Mutating a minibinder against a phage tail assembly chaperone

The target was a tail assembly chaperone from an unclassified Caudoviricetes phage, possibly a single domain of it.

Target sequence: MAFNVINMKHREAPDVWLHIKDENNEPMYADDKKKKPVRIKFKSIHGDVFRKAFLKMQVRLSRLKEGKQKEYEELAKEESELDFEKVEQDIMNVFMQSEDLAIDFITEMAIDWEGFFDENGKPLEFEPDILHYAVSQIENYHLKNQIREAFKDAEAFTIA

Starting binder: MEEKKFENLTQEELIELLEELRELYDSGKIKKARSFAPFILEIVVQSFSGSWASDEFKKIFKK

In silico complex, binder last:
């Protein structure tokens, strides 16, 4: 770097909170008095860490797409009948791999949470692997989707 | 409220799409690789084209 001792990266956008919503899109709270929001802290979508990780994810998605694109472009030259079971499997596998890449990205950007508790009512300490598991479960699709949608719009976040 | 799109498919939407593809296949409308592969390419391409960020952010990293 040909810059002075003040590194411009130290001026990255602040970490941000996402207030988690229930299935009715109502903000969730850990308490009846609504003083303890259920929320996840993320790297800012305007930050360098986020931008680099997003680019890495996009490159992996591109490679996944390119591999199947080439395969089906060659198949398009054939006069044979298409194996529909293989087509279904290919579509499902590409979808699942895309979902895995998205889940990896979410958990890479997440750095803390509040308002999450174990089965005994004790606060859960933030662990990326627990979030990864949670957003991987089909019953938690609403959680994953709201995070994905929030990353499209900085107004969904508040500064930590 | 838009027409159905391949981008950002939910699992439920993917299942519906696969059911539609099955019907087209069973009816004989899509049997040969030449006829079907372009449709599959459209699903694959559309499903993964930068669905995770704002439109402004996608412009920066859209490739």

All structures and binding outcomes here were computed, and none was tested at the bench.

The first mutant was Gln11Asp + Phe48Leu, in binder helices 1 and 2. The starting binder, which served as the working design, could not be placed reliably on the target, so its residues had no known partners. The pair was predicted to leave it about equally potent. The mutant could not be placed either and was dropped.

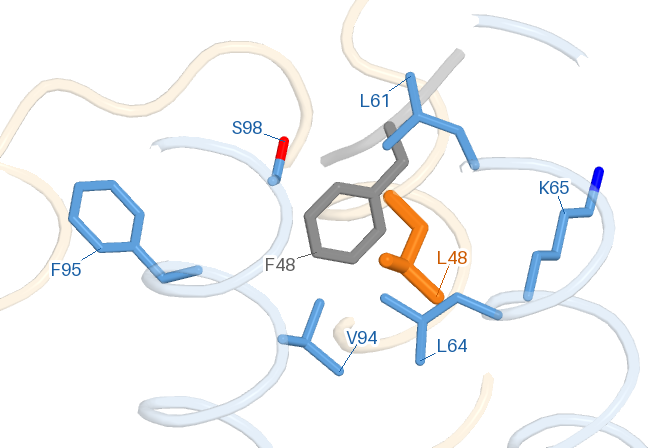
Phe48Leu near target Leu61, Val94 and Phe95, with the old side chain gray, the new one orange and target residues blue. Throughout, dashed lines are the polar contacts of just the one model drawn; the description keeps to bonds found in a majority of the models.

Gln11Arg + Lys31Leu + Ala33Glu + Ala37Leu changed one position in helix 1 and three in helix 2. With these in the sequence, predicted affinity was about unchanged, and they were not kept. The model did show Arg11 against target Phe95 and salt-bridged to Glu99, and Leu37 among target Tyr72, Leu75, Leu82 and Val87. Leu31 and Glu33 found no lasting partner. Plausible contacts alone did not amount to a gain.

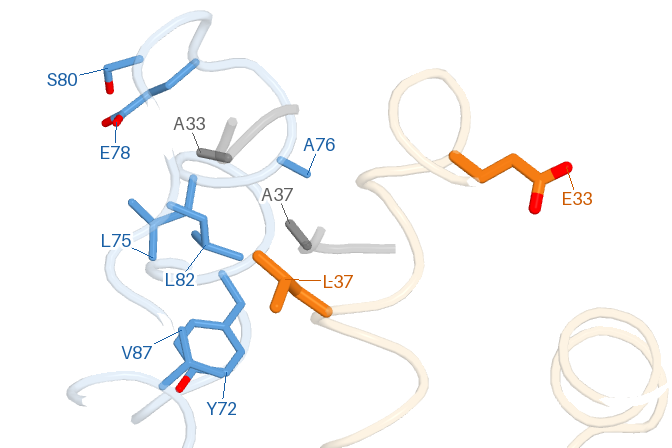
Ala37Leu and Ala33Glu near target Tyr72, Leu75, Leu82 and Val87.

Leu41Met + Lys63Arg made conservative swaps in helix 2 and at the C-terminus. On introducing them, we saw steady predicted binding. The binder's placement stayed uncertain, and the working design stood.

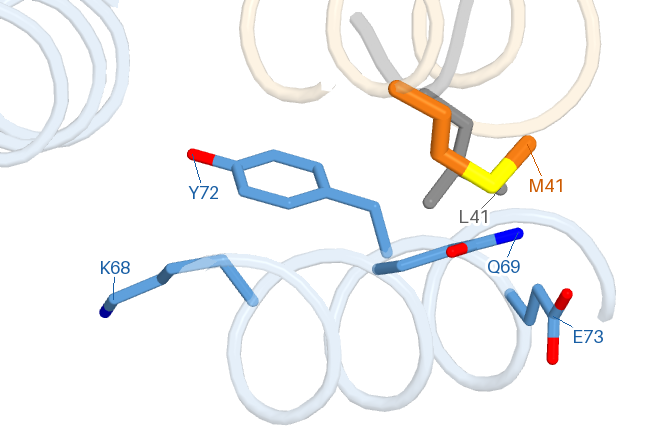
Leu41Met near target Lys68, Gln69 and Tyr72.

Leu18Asn + Leu21Asp + Arg22Glu + Phe57Tyr altered three residues of helix 1 and one of helix 3. In this variant the modelled interaction was weakened, and it was discarded. No dependable contacts emerged, though making two leucines polar may have eroded the helix's hydrophobic face.

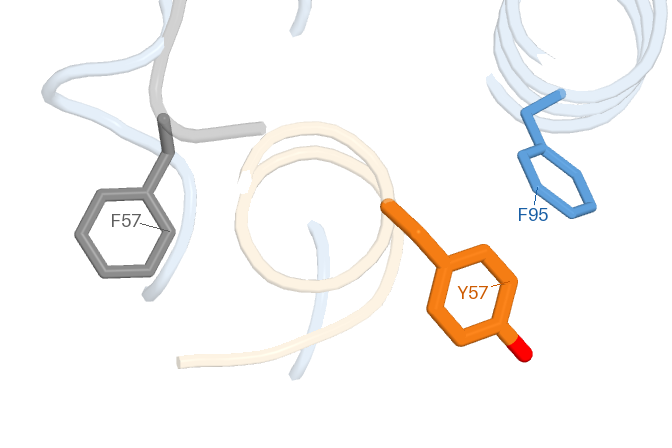
Phe57Tyr near target Phe95, with the old binder superposed on the new pose.

Leu21Ile + Arg22Lys + Lys31Ile touched helices 1 and 2. The set was predicted to make the binder less potent and was rejected. With the complex still unresolved, contacts could not explain the loss.

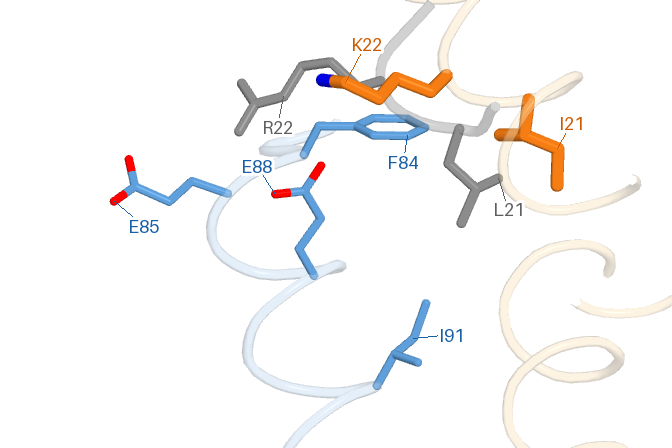
Arg22Lys and Leu21Ile near target Phe84, Glu88 and Ile91.

Lys31Tyr + Phe48His placed polar rings toward both ends of helix 2. Once they were in, computed affinity stayed about level. Neither ring gave the binder a definite site, and neither was retained.

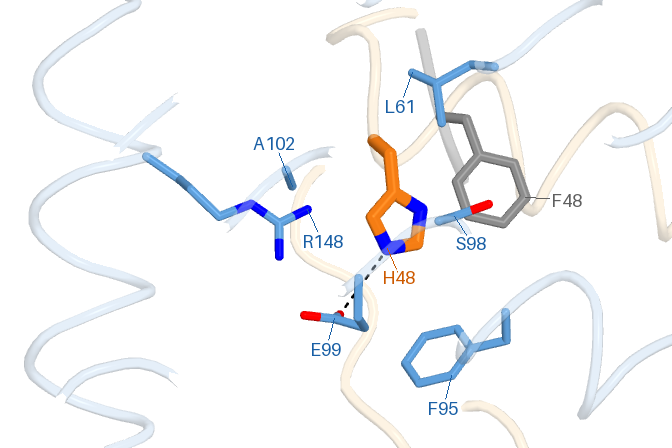
Phe48His near target Leu61, Phe95 and Ser98, with the old binder overlaid on the new pose.

Asn8Asp + Trp52Tyr + Ala53Gln changed two loop residues and the tryptophan ending helix 2. Introducing them gave looser predicted binding, so they were set aside. The placement was too doubtful to suggest a cause.

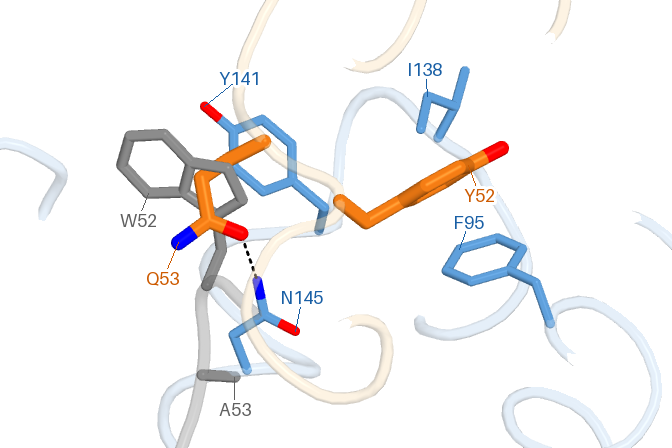
Trp52Tyr and Ala53Gln near target Phe95, Ile138 and Tyr141, with the old binder superposed on the new pose.

Arg22Glu + Leu41Pro reversed a charge in helix 1 and put proline in the middle of helix 2. The predicted interaction was weakened, and the pair was dropped. There was again no trustworthy complex. Proline lacks the backbone NH that a helix needs and may have distorted it, although the charge reversal could also have contributed.

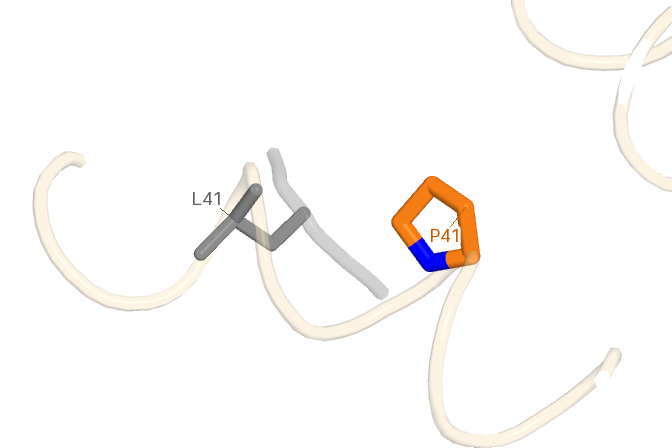
Leu41Pro, with the old binder overlaid on the new pose and no target residue near enough to draw.

Tyr25Gln + Arg34Glu + Val45Gly + Phe57Val spanned all three helices. The model rated this binder less potent, and the working design stayed. No contacts could be assigned, but shrinking three hydrophobic side chains plausibly cost packing, and glycine tends to destabilize helices.

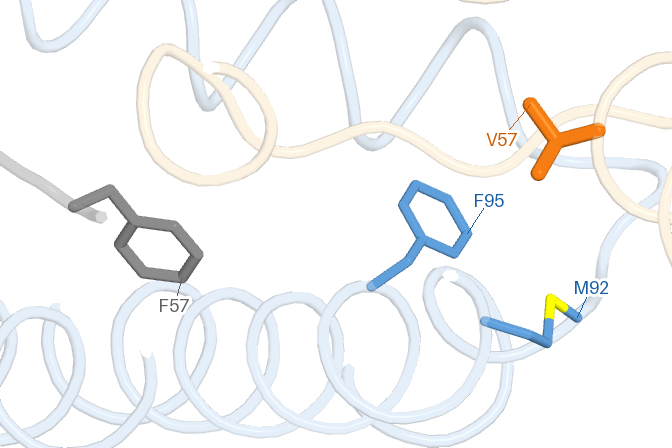
Phe57Val near target Met92 and Phe95, with the old binder superposed on the new pose.

Phe48Trp + Phe61Tyr enlarged aromatic residues in helices 2 and 3. With both present, expected affinity was about the same, and they were not adopted. Trp48 lay against target Met57, Ala102, Ile106 and Arg148, while Tyr61 made no consistent contact. That largely hydrophobic patch could evidently take a ring, though here without benefit.

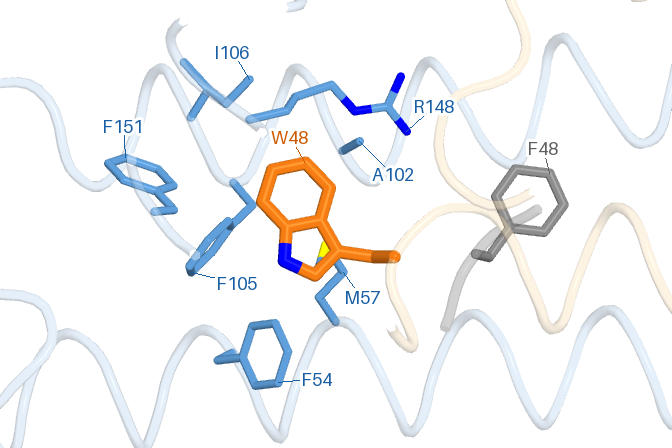
Phe48Trp near target Met57, Ala102, Ile106 and Arg148, with the old binder overlaid on the new pose.

Thr10Ser + Ile40Met + Ser54Ala + Phe57Tyr made modest changes in two loops and helices 2 and 3. Predicted binding held steady when they were introduced. The binder remained without a settled position, and the set was left behind.

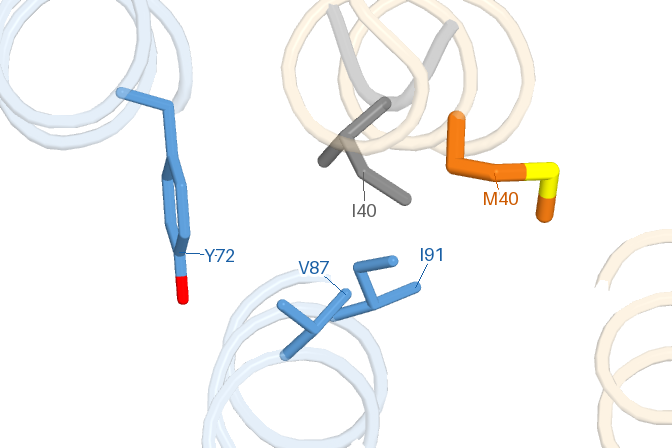
Ile40Met near target Tyr72, Val87 and Ile91.

Phe48Thr alone replaced a helix 2 ring, still of unknown partners, with a small branched side chain. In this variant the predicted interaction was strengthened, and it became the working design. The binder now had a defined position, with Thr48 against target Ser98. Leucine, histidine and tryptophan here had brought no gain, albeit alongside other mutations, so a smaller residue may have let helix 2 sit closer to the target.

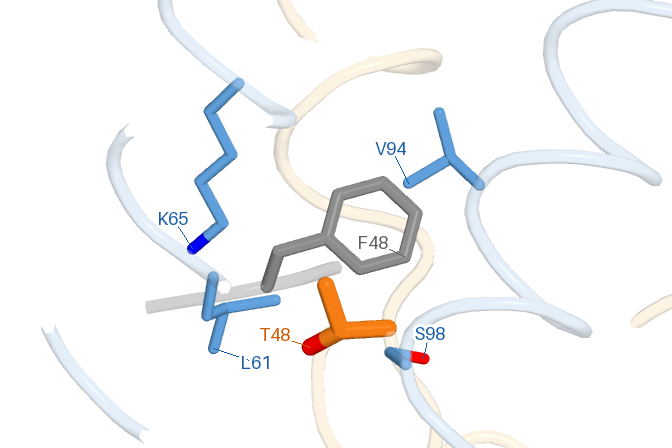
Phe48Thr near target Leu61, Val94 and Ser98, with the old binder superposed on the new pose.

Thr10Asp + Ile30Thr + Trp52Phe came next. Loop residue Thr10 had grazed target Phe95, Ile30 in helix 2 had no regular partner, and Trp52 had rested on target Met57, Ala102, Phe105 and Arg148. The set was predicted to make the binder more potent and was carried forward. Asp10 and Thr30 behaved like their predecessors, while Phe52 kept the tryptophan's partners and added target Phe54, Ile106 and Phe151.

The pose also shifted. Binder Asn8 gained a hydrogen bond to target Arg148, and binder Leu14 and Arg34 reached target Met92 and Ala76, respectively. Binder Lys31 and Ala33 lost backbone hydrogen bonds to target Leu82 and Ser80, and Ala33 left target Leu75. A compact ring lacking the polar group of tryptophan or tyrosine may have suited the hydrophobic pocket at position 52, but its effect was not isolated.

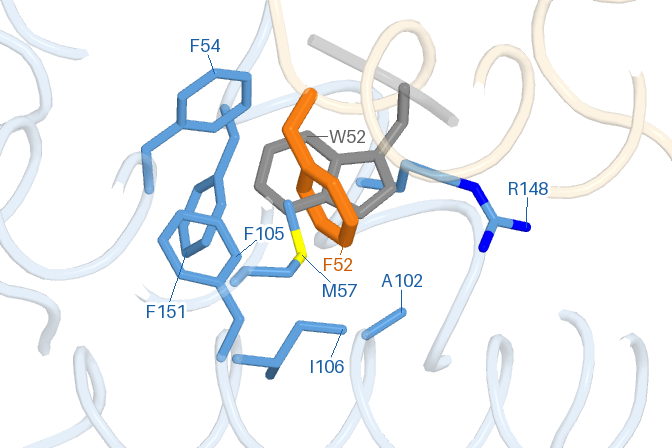
Trp52Phe among target Phe54, Met57, Phe105, Ile106 and Phe151.

In Gln11Arg + Tyr25His + Arg34Lys + Ser49Ile, the first two positions lay in helix 1 and the others in helix 2. Gln11 had touched target Phe95, and Tyr25 had leaned on target Leu82 and Phe84 while hydrogen bonding to the Leu82 backbone. Arg34 had contacted target Ala76, Glu79 and Leu82 and bonded to the backbone of Glu79 and Ser80. Ser49 had only brushed target Phe54, Met57, Gln58 and Leu61. With all four in place, predicted affinity was higher, and this became the working design.

Arg11 and His25 preserved the earlier contacts. Lys34 lay against target Leu75 and Ala76 and bonded to the backbone of Leu75, Glu78 and Ser80, where a positive amine could suit the carbonyls exposed at the helix end. Ile49 settled onto target Phe54, Gln58 and Leu61, probably covering nonpolar surface that serine could not. The gain belonged to the set as a whole.

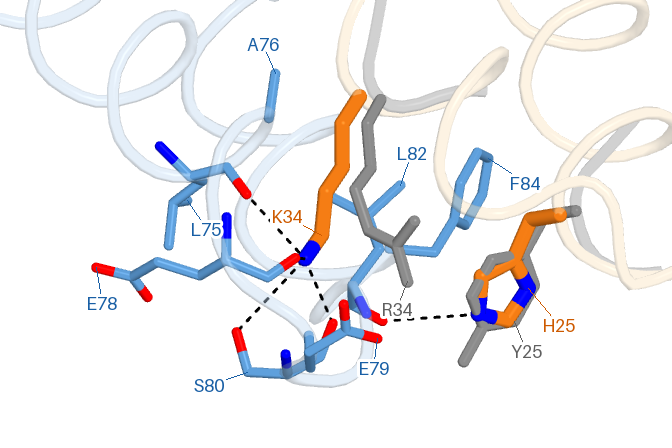
Arg34Lys and Tyr25His near target Leu75, Glu78, Ser80, Leu82 and Phe84.

Arg22Lys + Lys29Leu changed a helix 1 residue that lay on target Phe84 and a loop residue with no persistent contact. Introducing them left predicted binding about steady, and the pair was not kept. Lys22 still lay on Phe84 and Leu29 found no partner, though binder Ser54 newly met target Lys152. Arginine and lysine both offer a long aliphatic stem, which probably served that ring equally well.

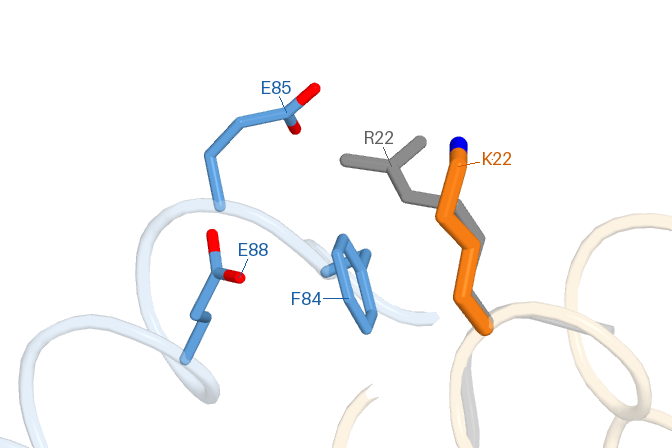
Arg22Lys near target Phe84, Glu85 and Glu88.

Val44Trp enlarged a helix 2 residue that had sat against target Val94 and Phe95. The modelled interaction was greatly weakened, and the mutation was rejected. Trp44 kept Phe95 and hydrogen bonded to target Ser98, and binder Lys34 reached target Leu82. However, binder Leu14 and Leu18 lost target Met92 and Glu88, respectively. The indole was probably too large for the space and pried helix 1 away.

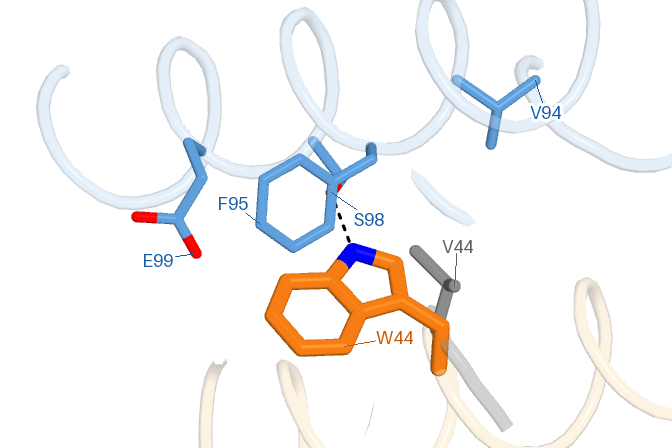
Val44Trp near target Val94, Phe95 and Ser98.

Arg22Lys + Val44Ile revisited the arginine on target Phe84 and the valine on target Val94 and Phe95. The pair was predicted to render the binder more potent and became the working design. Lys22 stayed on Phe84, and Ile44 contacted only Phe95. Binder Leu9 gained Phe95 too, while binder Leu14 lost target Met92. Since Arg22Lys had brought no gain beside Lys29Leu, Ile44 was the likelier cause, though it was never tried alone. One extra carbon may have improved a fit that tryptophan overwhelmed.

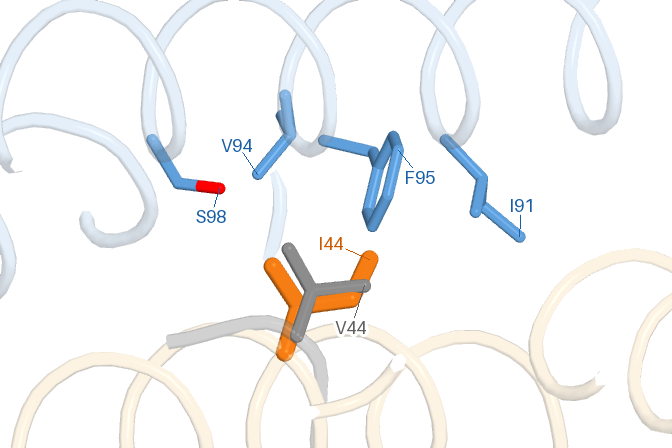
Val44Ile near target Ile91, Val94 and Phe95.

Leu41His + Ser54Asn changed a helix 2 leucine nestled among target Lys68, Gln69, Tyr72, Ile91 and Val94, and a loop serine that skimmed target Lys152. Once both were in, predicted affinity was far lower, and they were discarded. The binder could no longer be placed reliably. Burying a polar imidazole in the leucine's site was the more probable cause, although Asn54 could not be excluded.

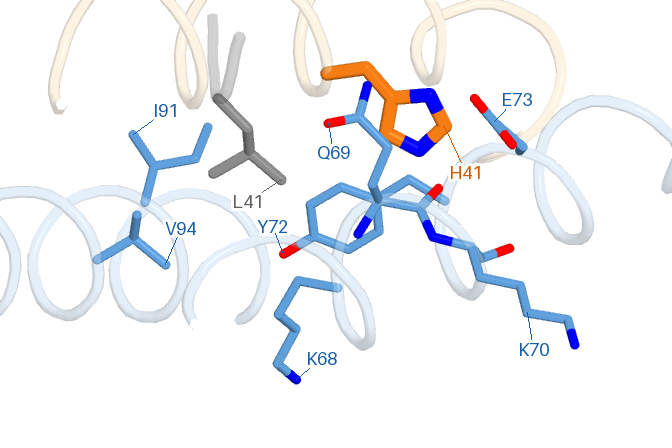
Leu41His near target Lys68, Tyr72, Ile91 and Val94, with the variant overlaid on the earlier design's pose.

The best design overall carried Thr10Asp + Gln11Arg + Arg22Lys + Tyr25His + Ile30Thr + Arg34Lys + Val44Ile + Phe48Thr + Ser49Ile + Trp52Phe. It was predicted to bind far better than the start, with a well-defined interface.

Final binder: MEEKKFENLDREELIELLEELKELHDSGKTKKAKSFAPFILEIIVQSTIGSFASDEFKKIFKK

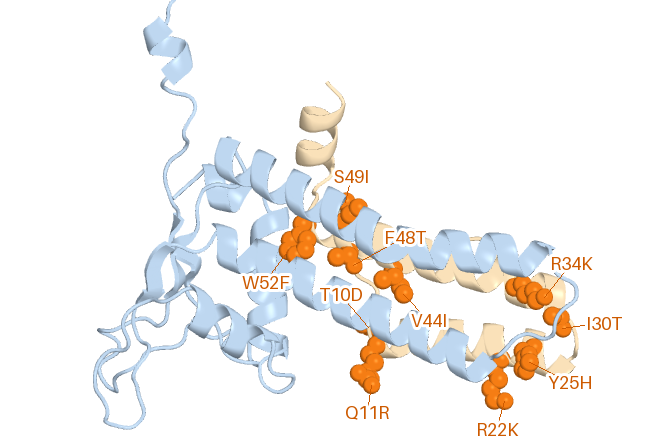
The whole final complex, with the target pale blue, the binder pale orange and side chains that differ from the start as orange spheres.

The predictions favored a mostly hydrophobic interface led by binder helix 2. Phe52 filled the target pocket around Phe54, Met57, Phe105, Ile106 and Phe151, and binder Ile49, Phe57 and Phe61 also covered target Phe54. Binder Val45 and the small Thr48 met target Leu61. Medium aliphatic side chains suited the middle of the helix, with Ile40 on target Ile91, Leu41 between target Tyr72 and Val94, and Ile44 on target Phe95. Binder Leu9 and Leu14 shared that ring, while Leu18 covered target Ile91 and Met92, and Leu21, Lys22 and His25 surrounded target Phe84.

Polar contacts in the favored design lay around this core. Binder Lys34 bonded to the target backbone from Leu75 to Ser80, and binder Glu7 and Glu42 formed salt bridges with target Lys152 and Lys65, respectively. The predictions argued against tryptophan at binder position 44 and preferred threonine to larger residues at 48. Less firmly, since these came in combinations, they disfavored histidine or proline at 41 and polar replacements for the leucines at 18 and 21.